Tuning a helical minibinder against a DUF86 protein

The target is a DUF86 domain-containing protein from Actinomycetes, and the sequence used here may be just one domain of it. The site is a largely helical surface rich in leucine and isoleucine, with polar and charged side chains among them.

Target sequence: MSRSVSDRLRDILDAIDRCLAYQESMLSTDAALAGMAQDAVLRNIGVIGEAVNHLPADLAGRHPEIDWAAIVGMRNIVVHEYFRVEAATLADVLDTDLR

Starting binder, 78 residues: MSARERLRRLRRFRDALRPFPPLGEFAARLILEEYADEDDDDGDVEELAEAFADTRDALEDFLEVLDESMDATMARVQ

The predicted pose of the binder on its target:
Amino acid sequence: MSRSVSDRLRDILDAIDRCLAYQESMLSTDAALAGMAQDAVLRNIGVIGEAVNHLPADLAGRHPEIDWAAIVGMRNIVVHEYFRVEAATLADVLDTDLR
Amino acid sequence: MSARERLRRLRRFRDALRPFPPLGEFAARLILEEYADEDDDDGDVEELAEAFADTRDALEDFLEVLDESMDATMARVQ
Repeated sequence: MSRSVSDRLRDILDAIDRCLAYQESMLSTDAALAGMAQDAVLRNIGVIGEAVNHLPADLAGRHPEIDWAAIVGMRNIVVHEYFRVEAATLADVLDTDLR
Repeated sequence: MSARERLRRLRRFRDALRPFPPLGEFAARLILEEYADEDDDDGDVEELAEAFADTRDALEDFLEVLDESMDATMARVQ
């Protein structure tokens, strides 16, 4: 196995560990902490998807227990939803607080 | 943020993370295969695999926490 594949596997594991580091903070009642934690998780979902996307395709085919398309594709869905929430939050501020 | 939008966000994170638990074991197994041509009499490779297997369990716990938060948020929507 090339060192490049091994490096991507380590990137995956490191990014998983970072997501886990923020799991409780994502759900914090402190909105600023929750937002920062959600940003960190979102970024690391992207890192995982990118690393997975560079793995050899025959390797993915031999491991059907992993939903490869979901890992790569869900990054885009989460990013899209994140931007929608920020826009909705700004709209709420303009409607409610600035009248 | 509305409870409905919080529910949608949590669902997206849960769905994005749901395929991840087997990924840690997969990555650990491939790293072990890379070392399979080397002597592992002391069990160092086995210890590495066990450390990465703990990542799978932690991700399953993470998904459970997300499910619980979704249930609480859904109660507010209803």

The binder meets this site with two helices. From the first, F13, F20 and L23 lie against target residues that include L42, I45, I48 and W68, while R9, E34 and Y35 hydrogen-bond to the target's Q38, S6 and R10. The second helix covers the target's L13, I16 and L20.

Nothing here is measured: structures and binding effects alike are computational predictions. Mutations are always in the binder, and each variant is built on and compared with the incumbent, the best design so far.

Predicted binding to the target is reduced after L30P. The binder's L30, in the first helix, packs against the target's L9 and L59, and with proline there the complex cannot be modelled reliably. Proline has no backbone NH to donate and lacks leucine's reach, so it likely disturbs the helix as well as giving up a hydrophobic contact. The starting design remains the incumbent.

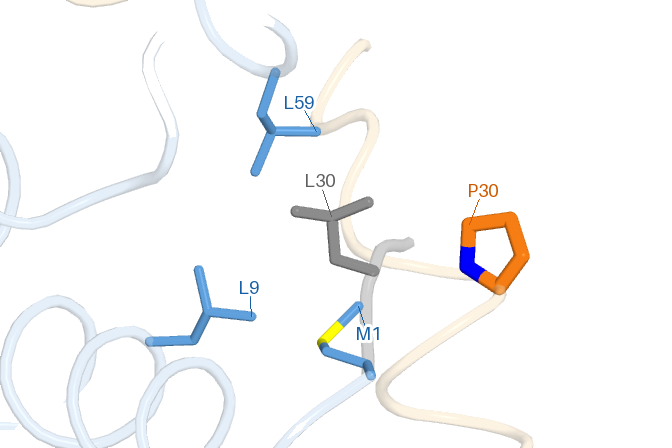
L30P, overlaid on the earlier design's pose near target M1, L9 and L59, with the old side chain in gray, the new one in orange and target residues in blue. In every panel, a dashed line is a polar contact in that particular model; a bond that most other predictions lack is treated as absent in the text.

Swapping in F26V is predicted to make this a much stronger binder. The phenylalanine, in the first helix, touches the target's L59, H63, I66 and W68, whereas valine keeps only H63 and I66. Meanwhile the binder's F20 picks up the target's I16 and M74. My reading is that the ring is too bulky for this spot, and that a compact hydrophobic side chain lets the helix settle better elsewhere. F26V is carried forward.

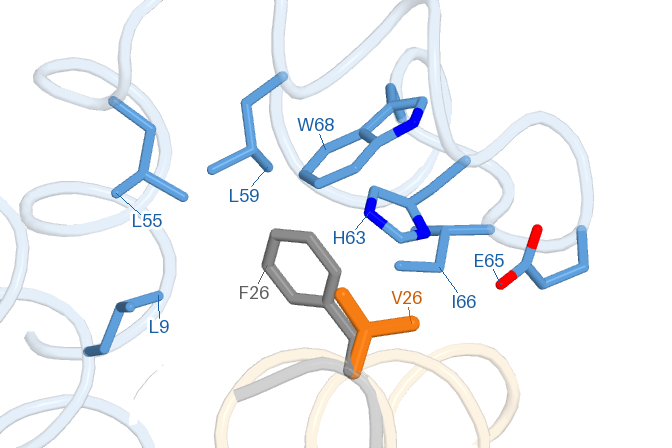
F26V with the surrounding target residues, including L59, H63, I66 and W68.

With L10G included, the binder is expected to fall far short of the incumbent. L10, in the first helix, only grazes the target's L27, yet the glycine variant has no trustworthy placement on the target. So small a contact hardly explains the loss. The leucine may help hold the binder's own structure together, and glycine both removes that bulk and loosens a helix.

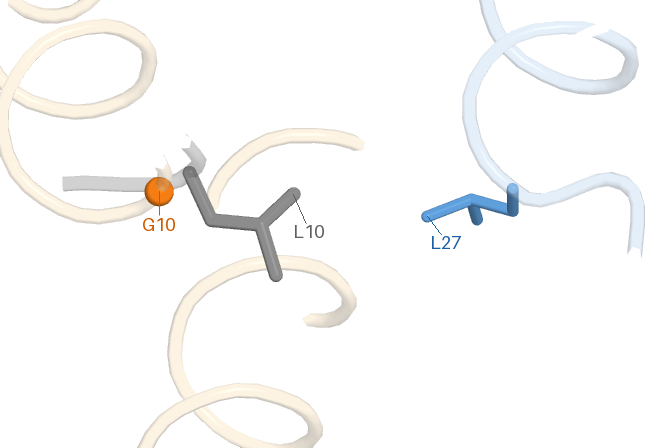
L10G beside the target's L27.

Once P19K is made, the modelled interaction is severely undermined. The binder's P19, in the first helix, rests against the target's I71, and the lysine version gives no dependable pose. A small, rigid, nonpolar ring suits an isoleucine neighbor better than a long charged chain does, and the proline may also set the local backbone shape. The incumbent keeps P19.

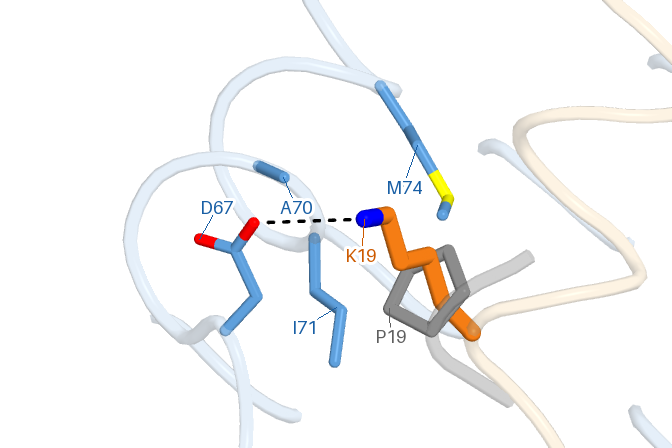
P19K with target D67, A70, I71 and M74.

L10F probably impairs binding, and heavily so in the prediction. Where the binder's leucine only brushes the target's L27, phenylalanine packs against it, so the contacts do not account for the result. Taken with glycine, this suggests that position 10 needs something close to leucine's size and shape, perhaps to fit within the binder itself. Leucine stays.

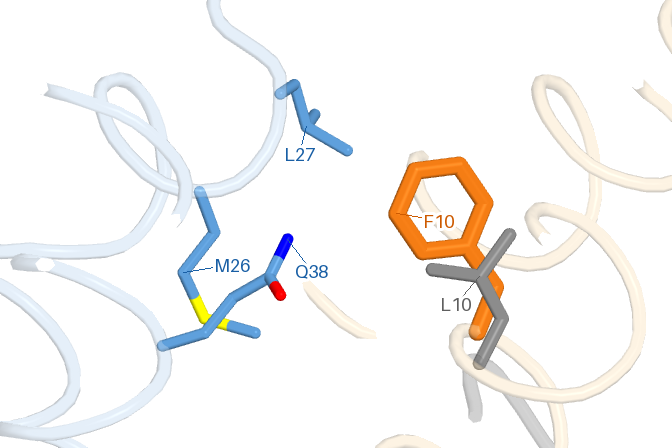
L10F with target M26, L27 and Q38.

With L59I, the predicted association seems to deteriorate sharply. The binder's L59 reaches from the second helix to the target's I16 and L20; with isoleucine, the docking becomes uncertain. The two side chains are equally large and similarly hydrophobic, so shape is the likely issue. Isoleucine branches next to the backbone, which moves its bulk and makes it somewhat less comfortable in a helix. The mutation is dropped.

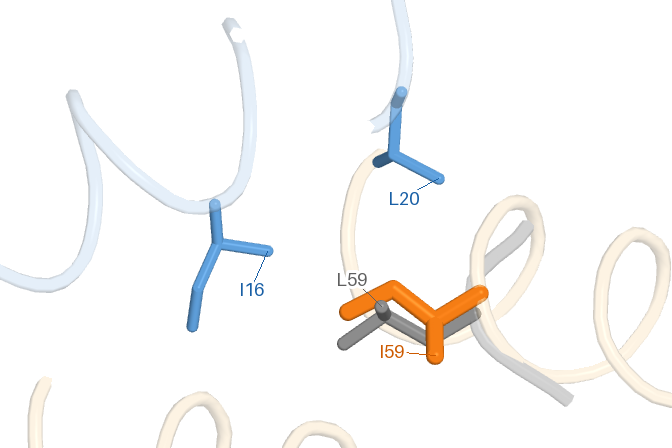
L59I facing target I16 and L20.

Computed binding to the target is greatly reduced after F62E. The binder's F62, further along the second helix, lies across the target's L20, Q23 and M26, and no convincing complex emerges with glutamate. Presumably this mostly nonpolar patch wants a hydrophobic ring and offers little to compensate a charge drawn out of water. F62 is retained.

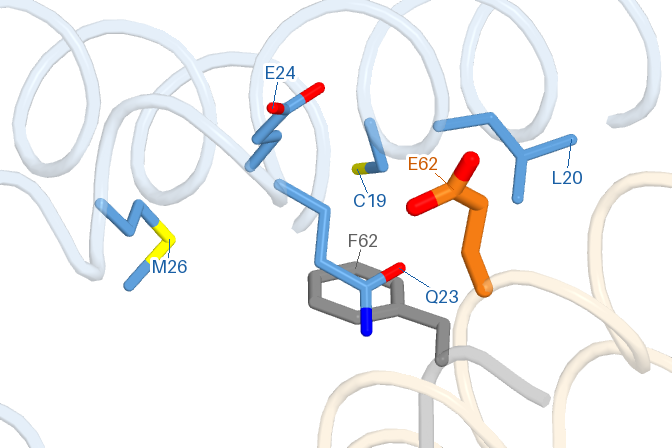
F62E among target C19, L20, Q23, E24 and M26.

Swapping in A28D leaves what is predicted to be a much weaker binder. A28, in the first helix, makes only glancing contact with the target's L13, and the aspartate variant cannot be positioned with confidence. The lost contact is too slight to explain this. Aspartate is a poorer helix former than alanine, though, and its charge may be unwelcome so near a leucine. Alanine stays.

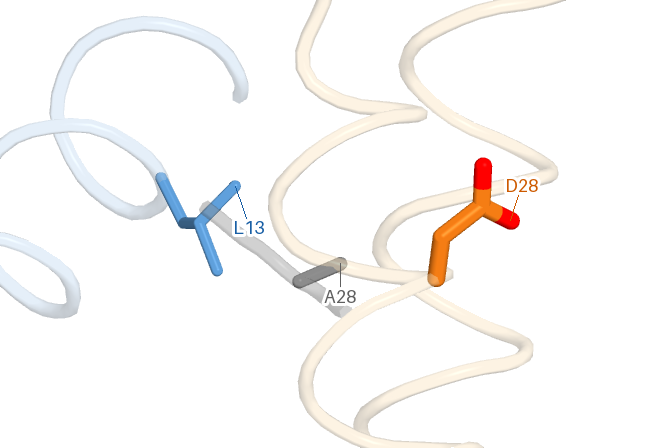
A28D next to the target's L13, superimposed on the earlier design's pose.

As long as D61H/L66E is included, the binder is expected to underperform the incumbent by a wide margin. Both positions are in the second helix, where D61 has no persistent target contact and L66 just brushes the target's L27. The double mutant yields no reliable pose. Putting a charge in place of a leucine is a plausible cause, but the two mutations cannot be separated here, and neither is kept.

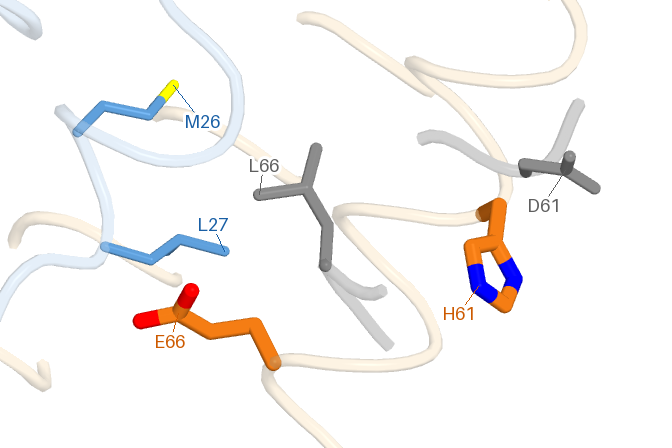
D61H/L66E with target M26 and L27, overlaid on the earlier design's pose.

Once L66F is made, the computed interaction is badly weakened. The binder's position 66 stays hydrophobic this time, but leucine's light touch on the target's L27 gives way to a complex with no clear arrangement. Hydrophobicity alone is evidently not enough, and the ring may not fit the space that leucine occupies. The incumbent stands.

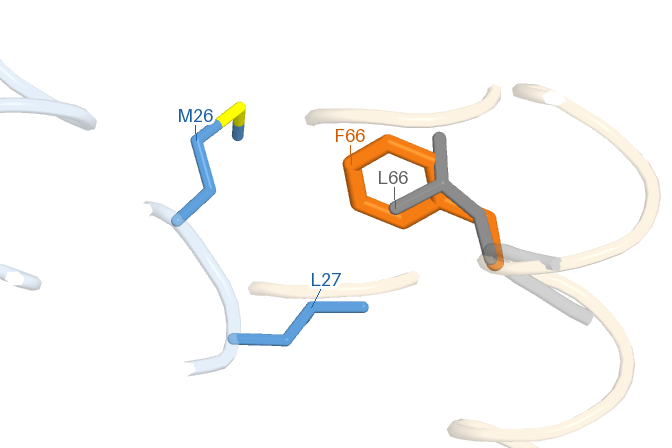
L66F near target M26 and L27.

M1H/L10A is predicted to impair binding severely. The binder's M1 sits in a terminal loop with no lasting target contact, L10 grazes the target's L27, and the variant's placement is unresolved. Since glycine and phenylalanine each do poorly at position 10 alone, I suspect the alanine, although a contribution from the histidine cannot be excluded. Both mutations are discarded.

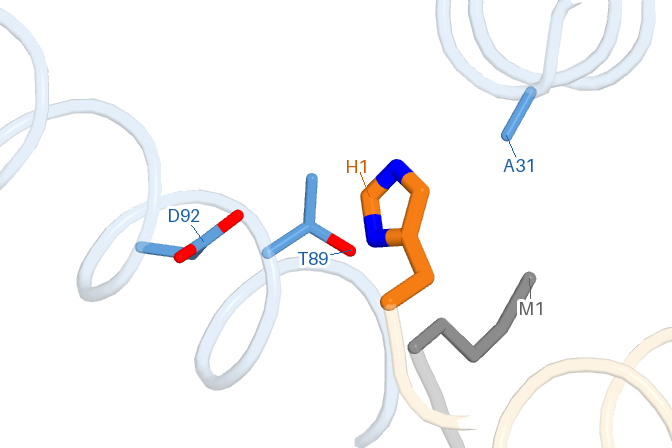
The M1H mutation of this pair, with target A31, T89 and D92.

With F62Y, the modelled association seems to deteriorate drastically. Tyrosine adds only a hydroxyl to the binder ring that covers the target's L20, Q23 and M26, yet the pose is no longer dependable. That hydroxyl may lack room or a hydrogen-bond partner. Together with glutamate, it suggests a patch that takes poorly to a polar tip, even on an aromatic ring. Phenylalanine remains.

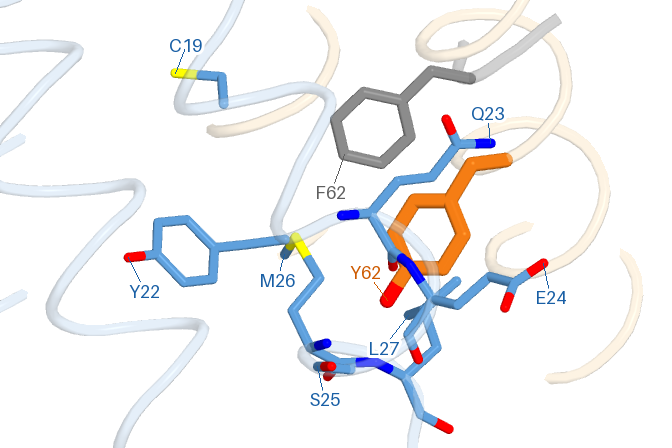
F62Y laid onto the earlier design's pose, with nearby target residues including C19, Q23, M26 and L27.

Predicted binding to the target falls steeply after L66S. The binder's leucine has only its marginal contact with the target's L27 to lose, but serine leaves no credible docking. Small and polar thus fares poorly here, as do aromatic and, in a double mutant, acidic. As at position 10, I infer that the leucine supports the binder's own packing. L66 is kept.

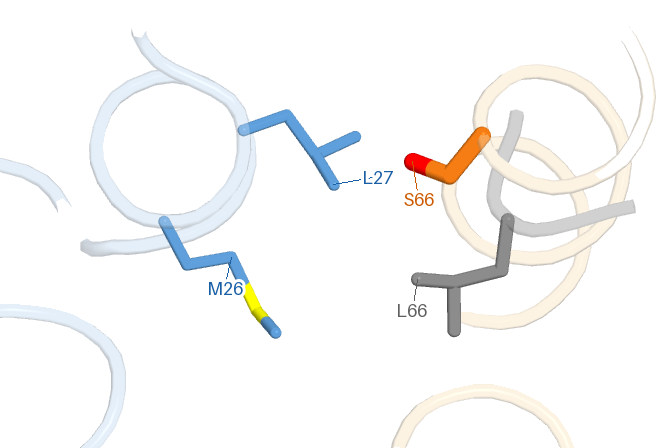
L66S with target M26 and L27, superimposed on the earlier design's pose.

Swapping in R8E/S69A is expected to give a stronger binder. Position 8, in the first helix, makes no stable target contact as either arginine or glutamate, and position 69, in the second, skims the target's L27 as either serine or alanine. The contacts therefore offer no explanation. Glutamate could ease repulsion in an arginine-rich stretch of the binder, and alanine favors a helix more than serine does, but neither can be credited alone. Both join F26V in the new incumbent.

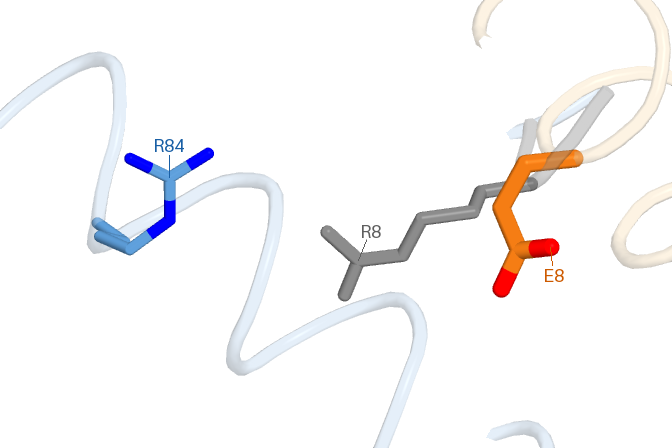
The R8E mutation of this pair, with the target's R84.

With G24H included, the binder is predicted to outbind the incumbent by a wide margin. The glycine, in the first helix, scarcely reaches the target's L13 and I16, while histidine packs against both. Other contacts appear too: the binder's I31 meets the target's L13, and salt bridges form from binder R12 to target E81 and from binder E34 to target R10. The ring seems to fill a gap, and replacing glycine may also steady the helix along its length. G24H is carried forward.

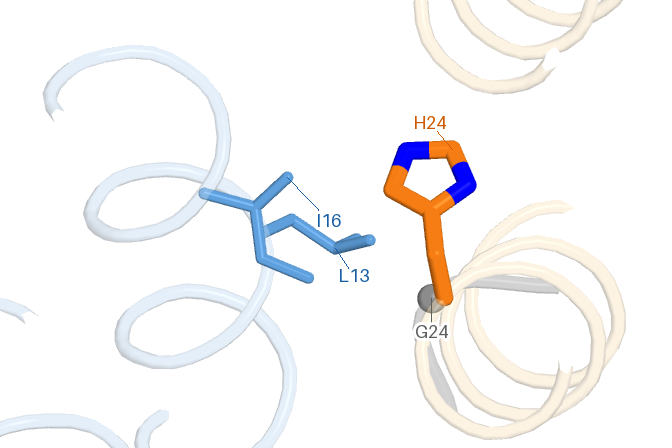
G24H with target L13 and I16.

Once R12F is made, the predicted interaction is strengthened. The binder's R12, in the first helix, packs against the target's E81 and forms a salt bridge with it. Phenylalanine gives that up and instead lies on the target's L42, M74 and I77. Covering this hydrophobic cluster is apparently worth more than the ion pair, which has to compete with water. R12F is kept.

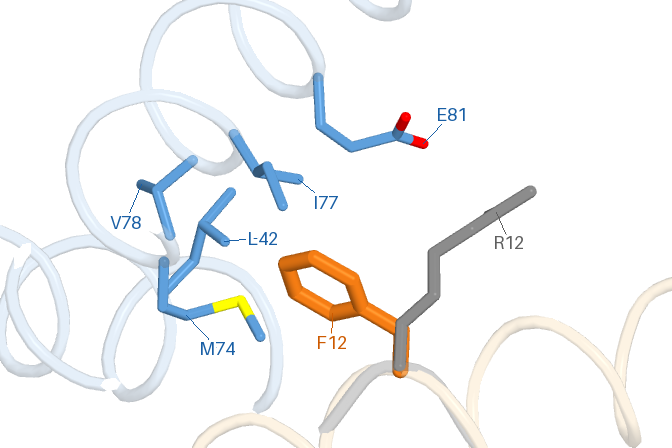
R12F with target L42, M74, I77, V78 and E81.

The best design overall therefore carries R8E/R12F/G24H/F26V/S69A. It has a confidently modelled interface and is predicted to bind far better than the starting design.

Final binder: MSARERLERLRFFRDALRPFPPLHEVAARLILEEYADEDDDDGDVEELAEAFADTRDALEDFLEVLDEAMDATMARVQ

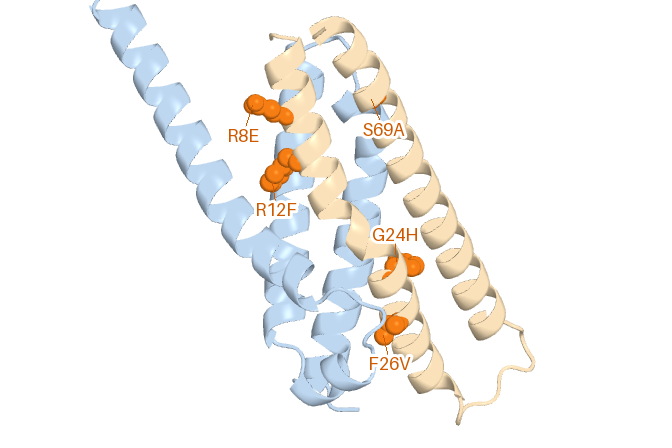
The whole final complex, with the target in pale blue, the binder in pale orange and the side chains that differ from the start as orange spheres.

For this target, the predictions favor a long, closely fitted hydrophobic face. On the binder's first helix, that means phenylalanine at 12 over the target's L42, M74 and I77, proline at 19 against I71, histidine at 24 over L13 and I16, compact valine at 26 beside H63 and I66, and leucine at 30 on L9 and L59. On the second, it means leucine at 59 on the target's I16 and L20, and phenylalanine at 62 across L20, Q23 and M26. The binder's F13, F20 and L23 also pack extensively, and its R9, E34 and Y35 supply polar links to the target's Q38, S6 and R10, though none of these is tested by mutation.

The predictions also favor keeping the binder's L10, A28 and L66 despite their faint target contacts, and retaining R8E/S69A as a pair. They argue against charge at binder positions 19, 28 and 62, a hydroxyl on the ring at 62, proline at 30, isoleucine at 59, and phenylalanine at 10, 26 or 66. Extra bulk appears to help where the target has open nonpolar surface to cover, and elsewhere the shape of a side chain seems to matter as much as its hydrophobicity.